# Designing a minibinder against a peptidase M23 domain-containing protein

The target is a peptidase M23 domain-containing protein, or possibly one domain of it.

Target sequence: MNTAKLTSPTGLGIRNDPAGSGNYGAPRGKRRHNGIDFLCTPGQTVRCPVALGRVIREARPYAHDFKYSGLVIQGKHLAIKIFYLDPWPGIIGTVVKRGDPIGIAQDIREKYNGSMEAHIHLAIFSFNPELILQKEI

Starting binder: MRVLLIVELNGVVRSQELELVDATDEETRAAFQAAVRGPDDGPADPRFLAPNERFLQALAAELEEDPDIRVRIVPLPD

This is the structural model for those sequences.
């Protein structure tokens, strides 16, 4: 039961669409992608992707667009920031484990017209989350 | 100091180059907590600064508590 692996918070894979790859390090203009974009079905339950952590706070992906939200979940030496979900009621301050509901997937396609698939963004600060991502097969 | 962080998970090896900073343990933990607190937005998203060596070693030890994970930290020439 003691597992440090990262699992998909949506049960779906990494997006790859005309707007770009969801892989860590993929090009984003003059920057590189700082996390992983997991495909999602808007409205689905998003589940804790780490073995154990405390939900520290709500996270805001956009300073001037309050429609979109996220969470920061802190473990001992890892912290994750996960975007494009509506937080589960009462979740801030709680301890969560892998598979626990943490929110409801939003539809980021409503912000980006056209080719981008709906997804959940997950980052581990300056760390490539793919290093510990559980391979689905 | 630059290092290569090598992670083997269920026989699949992946790596990432990291730049470690010459910071005290206190400074490193303060930077980690500052990144946790925010802010989250904009081009200067306050990311966790590169850790000192001791912090990275502690992270590696935590990861290796999972029996499917092995971690190596290899110094890079510079």
């Amino acid at each position: 039961m003691n597992t440090a692996k990262l699992t998909s918070p949506t049960g779906l894979g990494i997006r790859n669409d005309p707007a770009g790859s969801g892989n860590y390090g993929a090009p984003r203009g003059k920057r590189r992608h700082n996390g992983i974009d997991f495909l999602c079905t808007p409205g689905q339950t998003v589940r804790c992707p780490v073995a154990l952590g405390r939900v520290i706070r709500e996270a805001r992906p956009y300073a001037h667009d309050f429609k979109y939200s996220g969470l920061v979940i802190q473990g001992k030496h890892l912290a994750i920031k996960i975007f494009y979900l509506d937080p589960w009621p009462g979740i801030i301050g709680t301890v969560v484990k892998r598979g626990d509901p943490i929110g409801i997937a939003q539809d980021i396609r409503e912000k980006y017209n056209g080719s981008m698939e709906a997804h959940i963004h997950l980052a581990i600060f300056s760390f490539n989350p793919e290093l510990i991502l559980q391979k689905e097969i | 100091m630059r290092v290569l962080l090598i992670v083997e998970l269920n026989g699949v090896v992946r790596s990432q180059e990291l730049e470690l900073v010459d910071a005290t343990d206190e400074e490193t933990r303060a930077a980690f907590q500052a990144a946790v607190r925010g802010p989250d937005d904009g081009p200067a998203d306050p990311r966790f600064l590169a850790p000192n060596e001791r912090f990275l070693q502690a992270l590696a030890a935590e990861l290796e508590e999972d029996p499917d994970i092995r971690v190596r930290i290899v110094p890079l020439p510079d």

Every structure and binding outcome here is predicted by computation, and none has been measured.

1. What does D45S do in a binder loop? It is predicted to leave the complex about as stable, so the starting design remains the baseline. Asp45 only grazes the target's Asn34 and Lys81, whereas serine hydrogen-bonds to target Asn34 and pairs its backbone with that of target Arg32. Losses elsewhere, including binder Phe48's bond to target Ser126, may offset these gains.

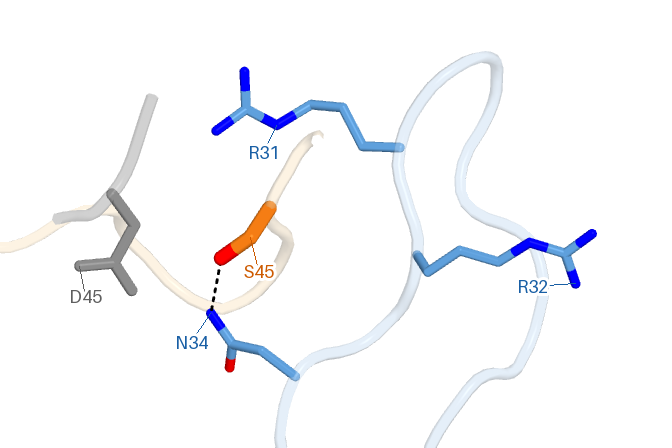
D45S near target Arg31, Arg32 and Asn34, with the old binder overlaid on the new pose; in close-ups, old side chains are gray, new ones orange and target residues blue. Throughout, dashed lines are the polar contacts of just the one model drawn; the text counts only contacts that most of the models share.

2. How does F55Q fare in the binder's second helix? It is predicted to destabilize the complex and is dropped. Phe55 rests against the target's His77, while glutamine finds no lasting partner, and binder Phe48 also lets go of the target. Variant 1 loses the same histidine contact at no net cost, so the ring may also matter for supporting the binder's own structure.

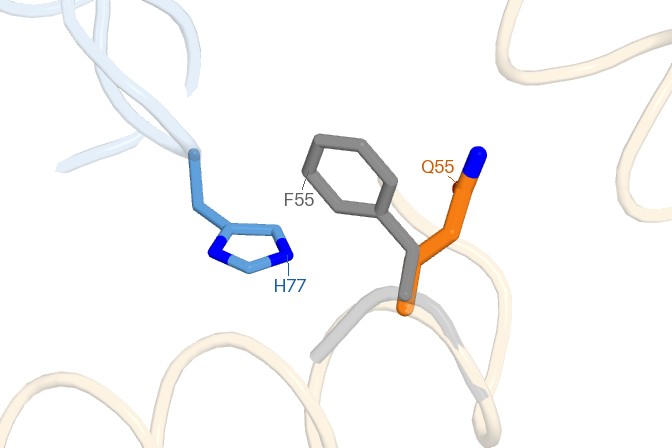
F55Q beside target His77.

3. What follows from Q33Y, in the first helix? Predicted stability is essentially unchanged, and the baseline stays. Gln33 only brushes the target's Gln74, and tyrosine makes no persistent contact. A larger side chain seems to offer little at this edge of the interface.

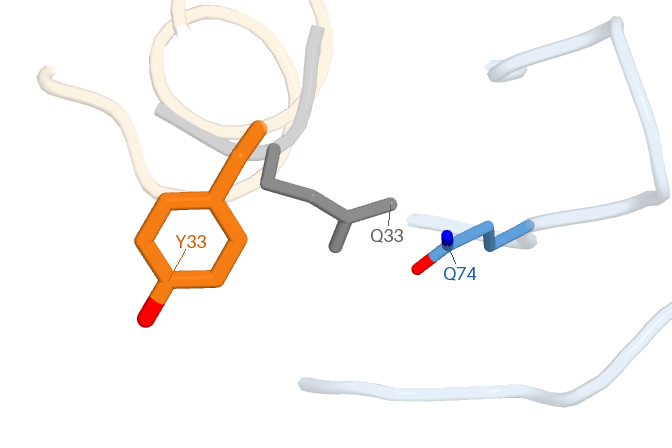
Q33Y near target Gln74.

4. What happens when V7F, in the first strand, is paired with the loop mutation F48S? The pair is predicted to destabilize the complex strongly and is discarded. Phe7 keeps valine's contact with the target's Leu131 and reaches its Ile132, which binder Leu63 no longer touches. Ser48 gives up both phenylalanine's contact with target Phe125 and the backbone bond to target Ser126. Crowding by the new ring or the loosened loop could be responsible.

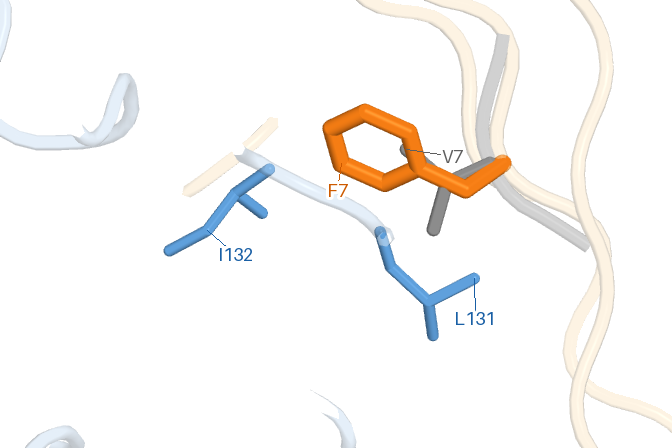
V7F with target Leu131 and Ile132.

5. Where do L5E, in the first strand, and D40Y, in a loop, take the design? They are predicted to destabilize the complex, and neither is kept. Glu5 brings a charge against the target's hydrophobic Phe127 and Leu131. Asp40 forms salt bridges with target Arg57 and Lys81 and bonds to the backbone of target Arg60, but tyrosine trades all this for a contact with target Ala63. Both mutations look chemically mismatched, and their costs cannot be separated.

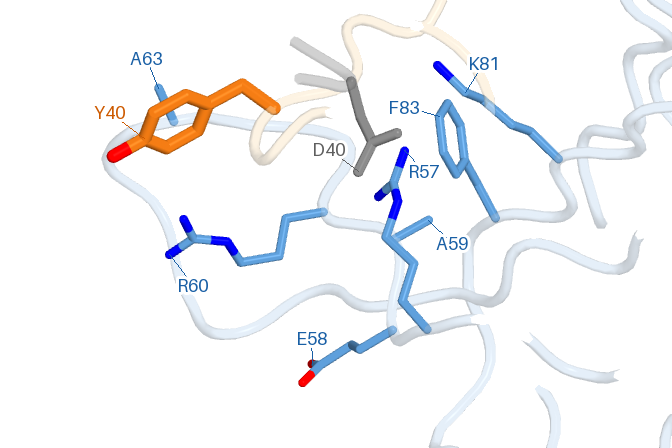
D40Y among target Arg57, Ala59, Arg60, Ala63, Lys81 and Phe83.

6. What of R14W, in the second strand, together with D68N, in a loop? A large destabilization is predicted, and the baseline stands. In the baseline, Arg14 bonds to the backbone of target Glu130 and lies against target Leu131, while Asp68 forms a salt bridge with target Lys5. Each mutation removes a charge that plausibly helps position the binder. The variant cannot be placed reliably on the target, so its new contacts are unknown.

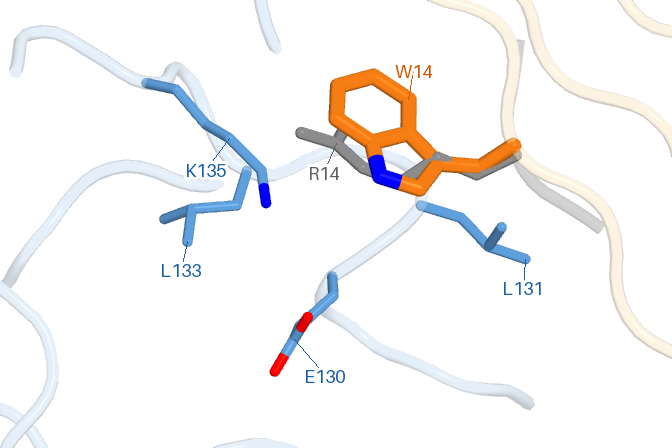
R14W near target Glu130, Leu131, Leu133 and Lys135.

7. How does the complex respond to V36F and E62P, one in each helix? The prediction is that they destabilize it, so both are set aside. Phe36 keeps valine's contact with the target's Ile56 and its backbone bond to Arg57, but exchanges target Gln74 and Phe125 for Val72 and Ala79. Pro62 still touches target His77 but loses glutamate's hydrogen bonds to it. Proline also tends to disrupt helices, which may contribute.

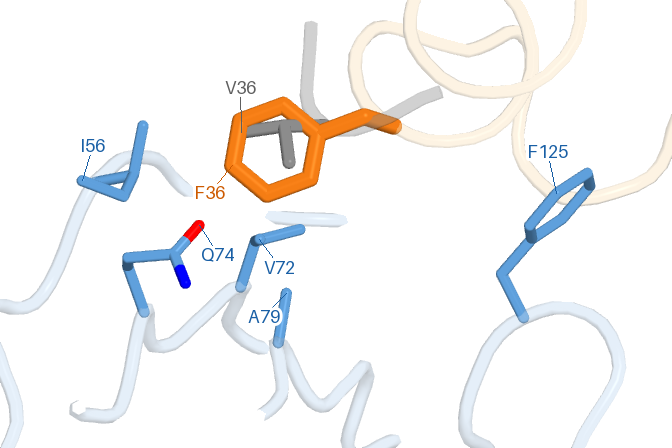
V36F among target Ile56, Val72, Gln74, Ala79 and Phe125.

8. What comes of F32M, in the first helix, with R47K, in a loop? Stability is predicted to hold about level, and the baseline is retained. Phe32 lies against the target's Gln74, His77, Leu78 and Ala79, none of which methionine holds consistently. Neither arginine nor lysine at binder position 47 has a regular partner. The ring's contacts appear dispensable, perhaps because binder Leu49 and Glu62 pick up others.

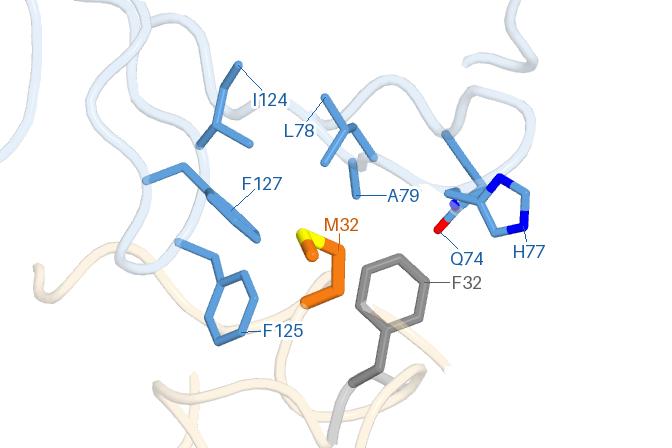
F32M near target Gln74, His77, Leu78, Ala79, Phe125 and Phe127.

9. What is the effect of L63I, in the second helix, and D66N, in the loop after it? Together they are predicted to destabilize the complex severely and are not carried forward. Leu63 contacts the target's Ile132, and Asp66 bonds to the backbone of target Ala4 and forms a salt bridge with target Lys5. No dependable binding arrangement emerges for the variant. Asparagine lacks the charge for that bridge and isoleucine branches nearer the backbone, so either could be the cause.

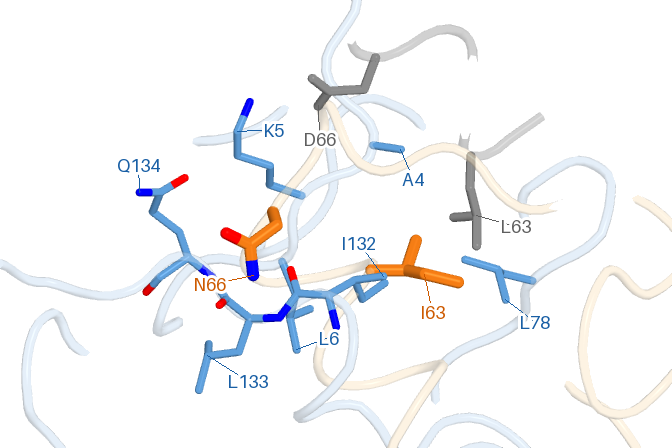
D66N and L63I near target Ala4, Lys5, Leu78 and Ile132, with the variant overlaid on the baseline pose.

10. How do the strand mutations L9M and Q16H turn out? They are predicted to destabilize the complex, leaving the baseline in place. Met9 retains leucine's contacts with the target's Lys5 and Ile132 and adds Leu133. Gln16 hydrogen-bonds to target Tyr24 and the backbone of target Ser126 and Asn128, whereas histidine lies against this region without those bonds. Their loss is the likelier explanation, though it is not tested alone.

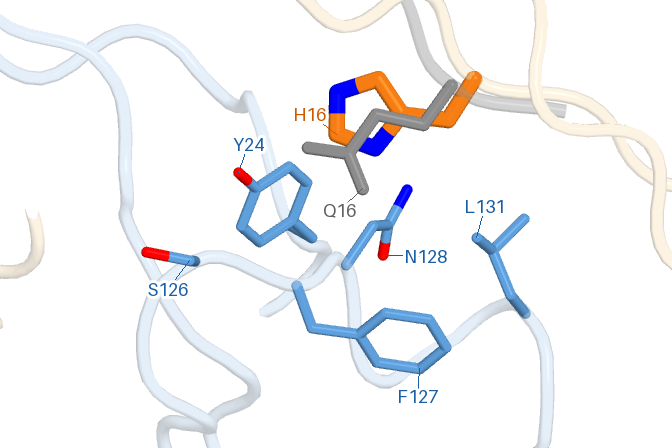
Q16H with target Tyr24, Ser126, Phe127, Asn128 and Leu131.

11. What does V36I do by itself in the first helix? No appreciable change in stability is predicted, and valine stays. Isoleucine preserves the backbone bond to the target's Arg57 and the contacts with its Gln74 and Phe125, while swapping target Ile56 for Ala79. The site seems to accept a slightly larger branched side chain without rewarding it.

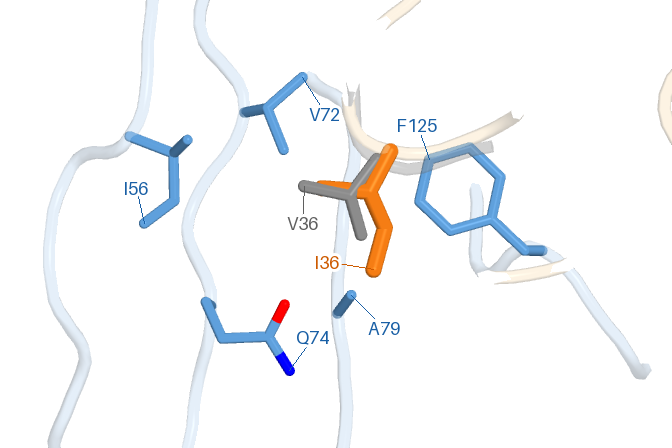
V36I among target Ile56, Val72, Gln74, Ala79 and Phe125.

12. What happens with P43G and F48Q, both in the long loop between the helices? The pair is predicted to stabilize the complex and becomes the new baseline. Pro43 has no regular partner, and glycine only skims the target's Pro61 and Phe83. Gln48 gives up phenylalanine's interactions with target Phe125 and Ser126, but hydrogen-bonds to target Tyr24 and the backbone of target Phe127. Binder Asp45 and Pro46 also engage target Asn34. Glycine's flexibility and glutamine's polar reach, longer than that of serine in variant 4, may together let the loop settle differently.

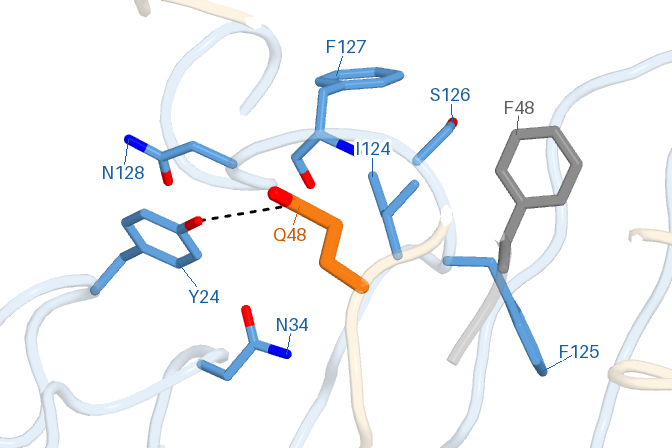
F48Q near target Tyr24, Phe125, Ser126 and Phe127, with the old binder overlaid on the new pose.

13. How does this baseline take F32W, in the first helix, with the loop mutation D66N? The two are predicted to destabilize the complex greatly and are rejected. Phe32 now touches the target's Ser126, and tryptophan spreads further, from target Gln74 to Pro129, adding hydrogen bonds. But the binder moves on the target, and Asn66 loses aspartate's hold on target Ala4 and Lys5. Since D66N also appears in variant 9, suspicion falls on the missing charge, although tryptophan's bulk could drive the movement.

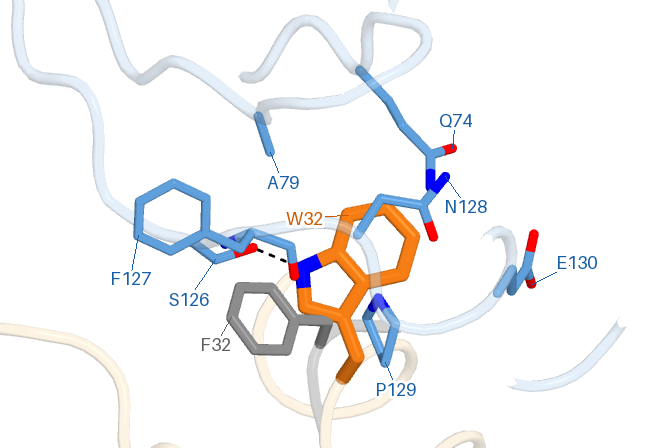
F32W with target Gln74, Ala79, Ser126, Phe127, Asn128 and Pro129.

14. What does the loop mutation D45S do on the current baseline? Here it is predicted to destabilize the complex, so aspartate stays. Asp45 now forms a salt bridge with the target's Arg31, lies against its His33 and bonds to the backbone of its Asn34, while serine makes only glancing contact. The mutation that is neutral in variant 1 probably costs more because the rearranged loop puts the charge to use.

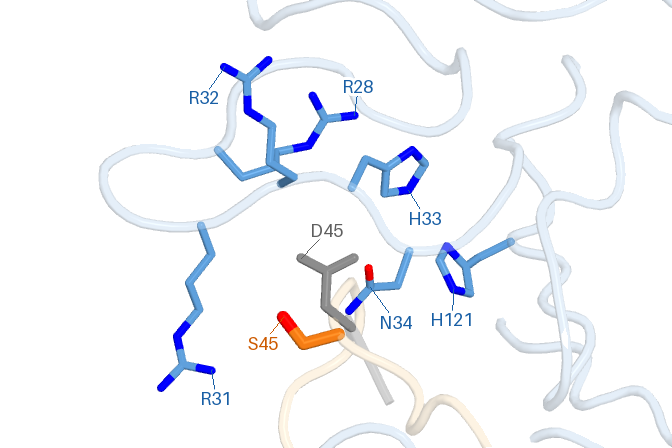
D45S near target Arg31, His33 and Asn34.

15. What results from L5W, in the first strand, and A44D, in the long loop? This variant is predicted to destabilize the complex and is not adopted. Trp5 keeps leucine's contact with the target's Phe127 but loses Leu131. Asp44 replaces alanine's backbone bond to target His121 with a salt bridge to target Arg28, yet also approaches target Asp37. Repulsion between those acids, or a poorly fitting tryptophan, may outweigh the new bridge.

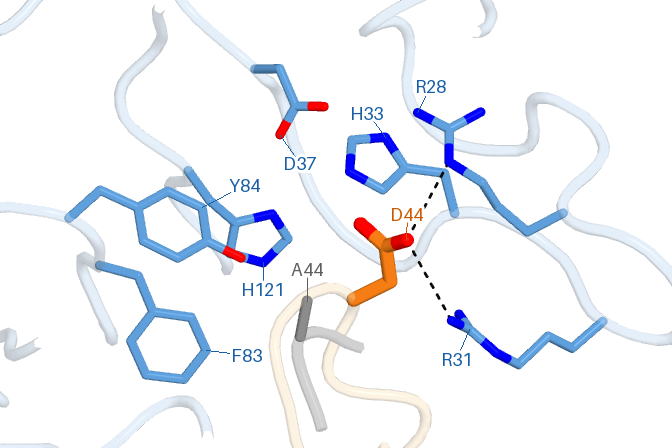
A44D near target Arg28, His33, Asp37 and His121.

16. And how does A44P fare alone in that loop? It is predicted to stabilize the complex and is carried forward as the baseline. Proline loses alanine's backbone bond to the target's His121 and has no lasting contact of its own. Nearby, binder Asp40 gains contact with target Lys81 and Phe83, and binder Asp41 with target Tyr62, while binder Asp45 and Pro46 lose interactions with target Asn34. Direct contacts do not explain the gain, but proline may stiffen the loop in a useful shape.

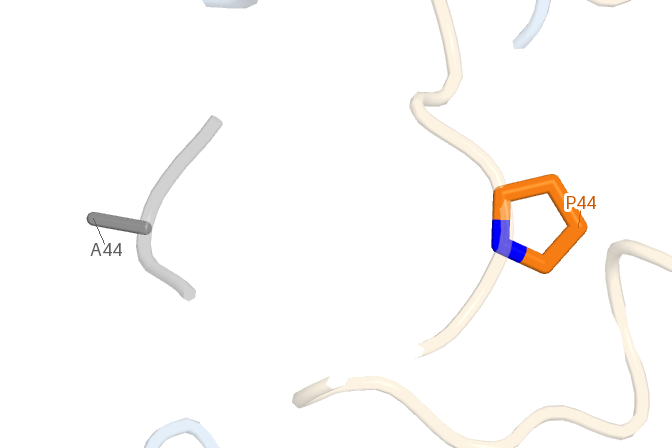
A44P, with the old binder overlaid on the new pose and no target residue near enough to draw.

17. What about Q16F, in the second strand, with E62R, in the second helix? They are predicted to destabilize the complex sharply, and the baseline holds. Gln16 bonds to the backbone of target Ser126 and Asn128, which a phenylalanine side chain cannot do. Glu62 bonds to target His77 beside target Lys76, where arginine would bring like charges together. The variant's placement is too uncertain to reveal new contacts, so both explanations remain inferences.

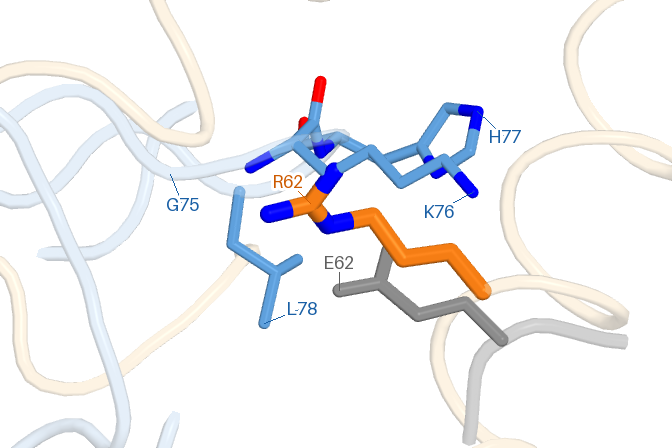
E62R near target Lys76, His77 and Leu78, with the variant overlaid on the baseline pose.

The best design overall is variant 16, which carries P43G, A44P and F48Q. It is predicted to form a much more stable complex than the starting binder, with a confidently modelled interface.

Final binder: MRVLLIVELNGVVRSQELELVDATDEETRAAFQAAVRGPDDGGPDPRQLAPNERFLQALAAELEEDPDIRVRIVPLPD

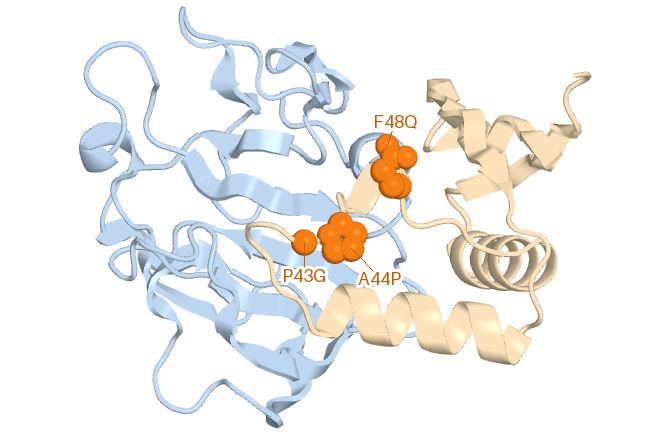
The final complex, with the target pale blue, the binder pale orange and side chains that differ from the start as orange spheres.

What does this target want from a binder? The predictions favor hydrophobic side chains at binder positions 5, 7, 9, 55, 59 and 63, covering the target's His77, Leu78, Phe127, Leu131 and Ile132, and valine or isoleucine at binder position 36, near target Phe125. Around these, they favor acids facing basic residues: binder Asp40 at target Arg57 and Lys81, binder Asp66 and Asp68 at target Lys5, and binder Glu62 at target Lys76 and His77. They also favor keeping binder Arg14 near target Glu130 and binder Gln16 bonded to the target backbone. Most of these preferences rest on modelled contacts and paired mutations, so the individual contributions are uncertain.

In the binder's long loop, the predictions favor Gly43, Pro44 and Gln48, with Asp45 retained. Their value may lie in loop shape, since in the final model it is the neighboring Pro46, Arg47 and Leu49 that touch the target. The predictions argue against removing the paired acids, replacing Gln16 with a ring or making Phe55 polar, and they give no support to adding bulky aromatics simply to gain contact.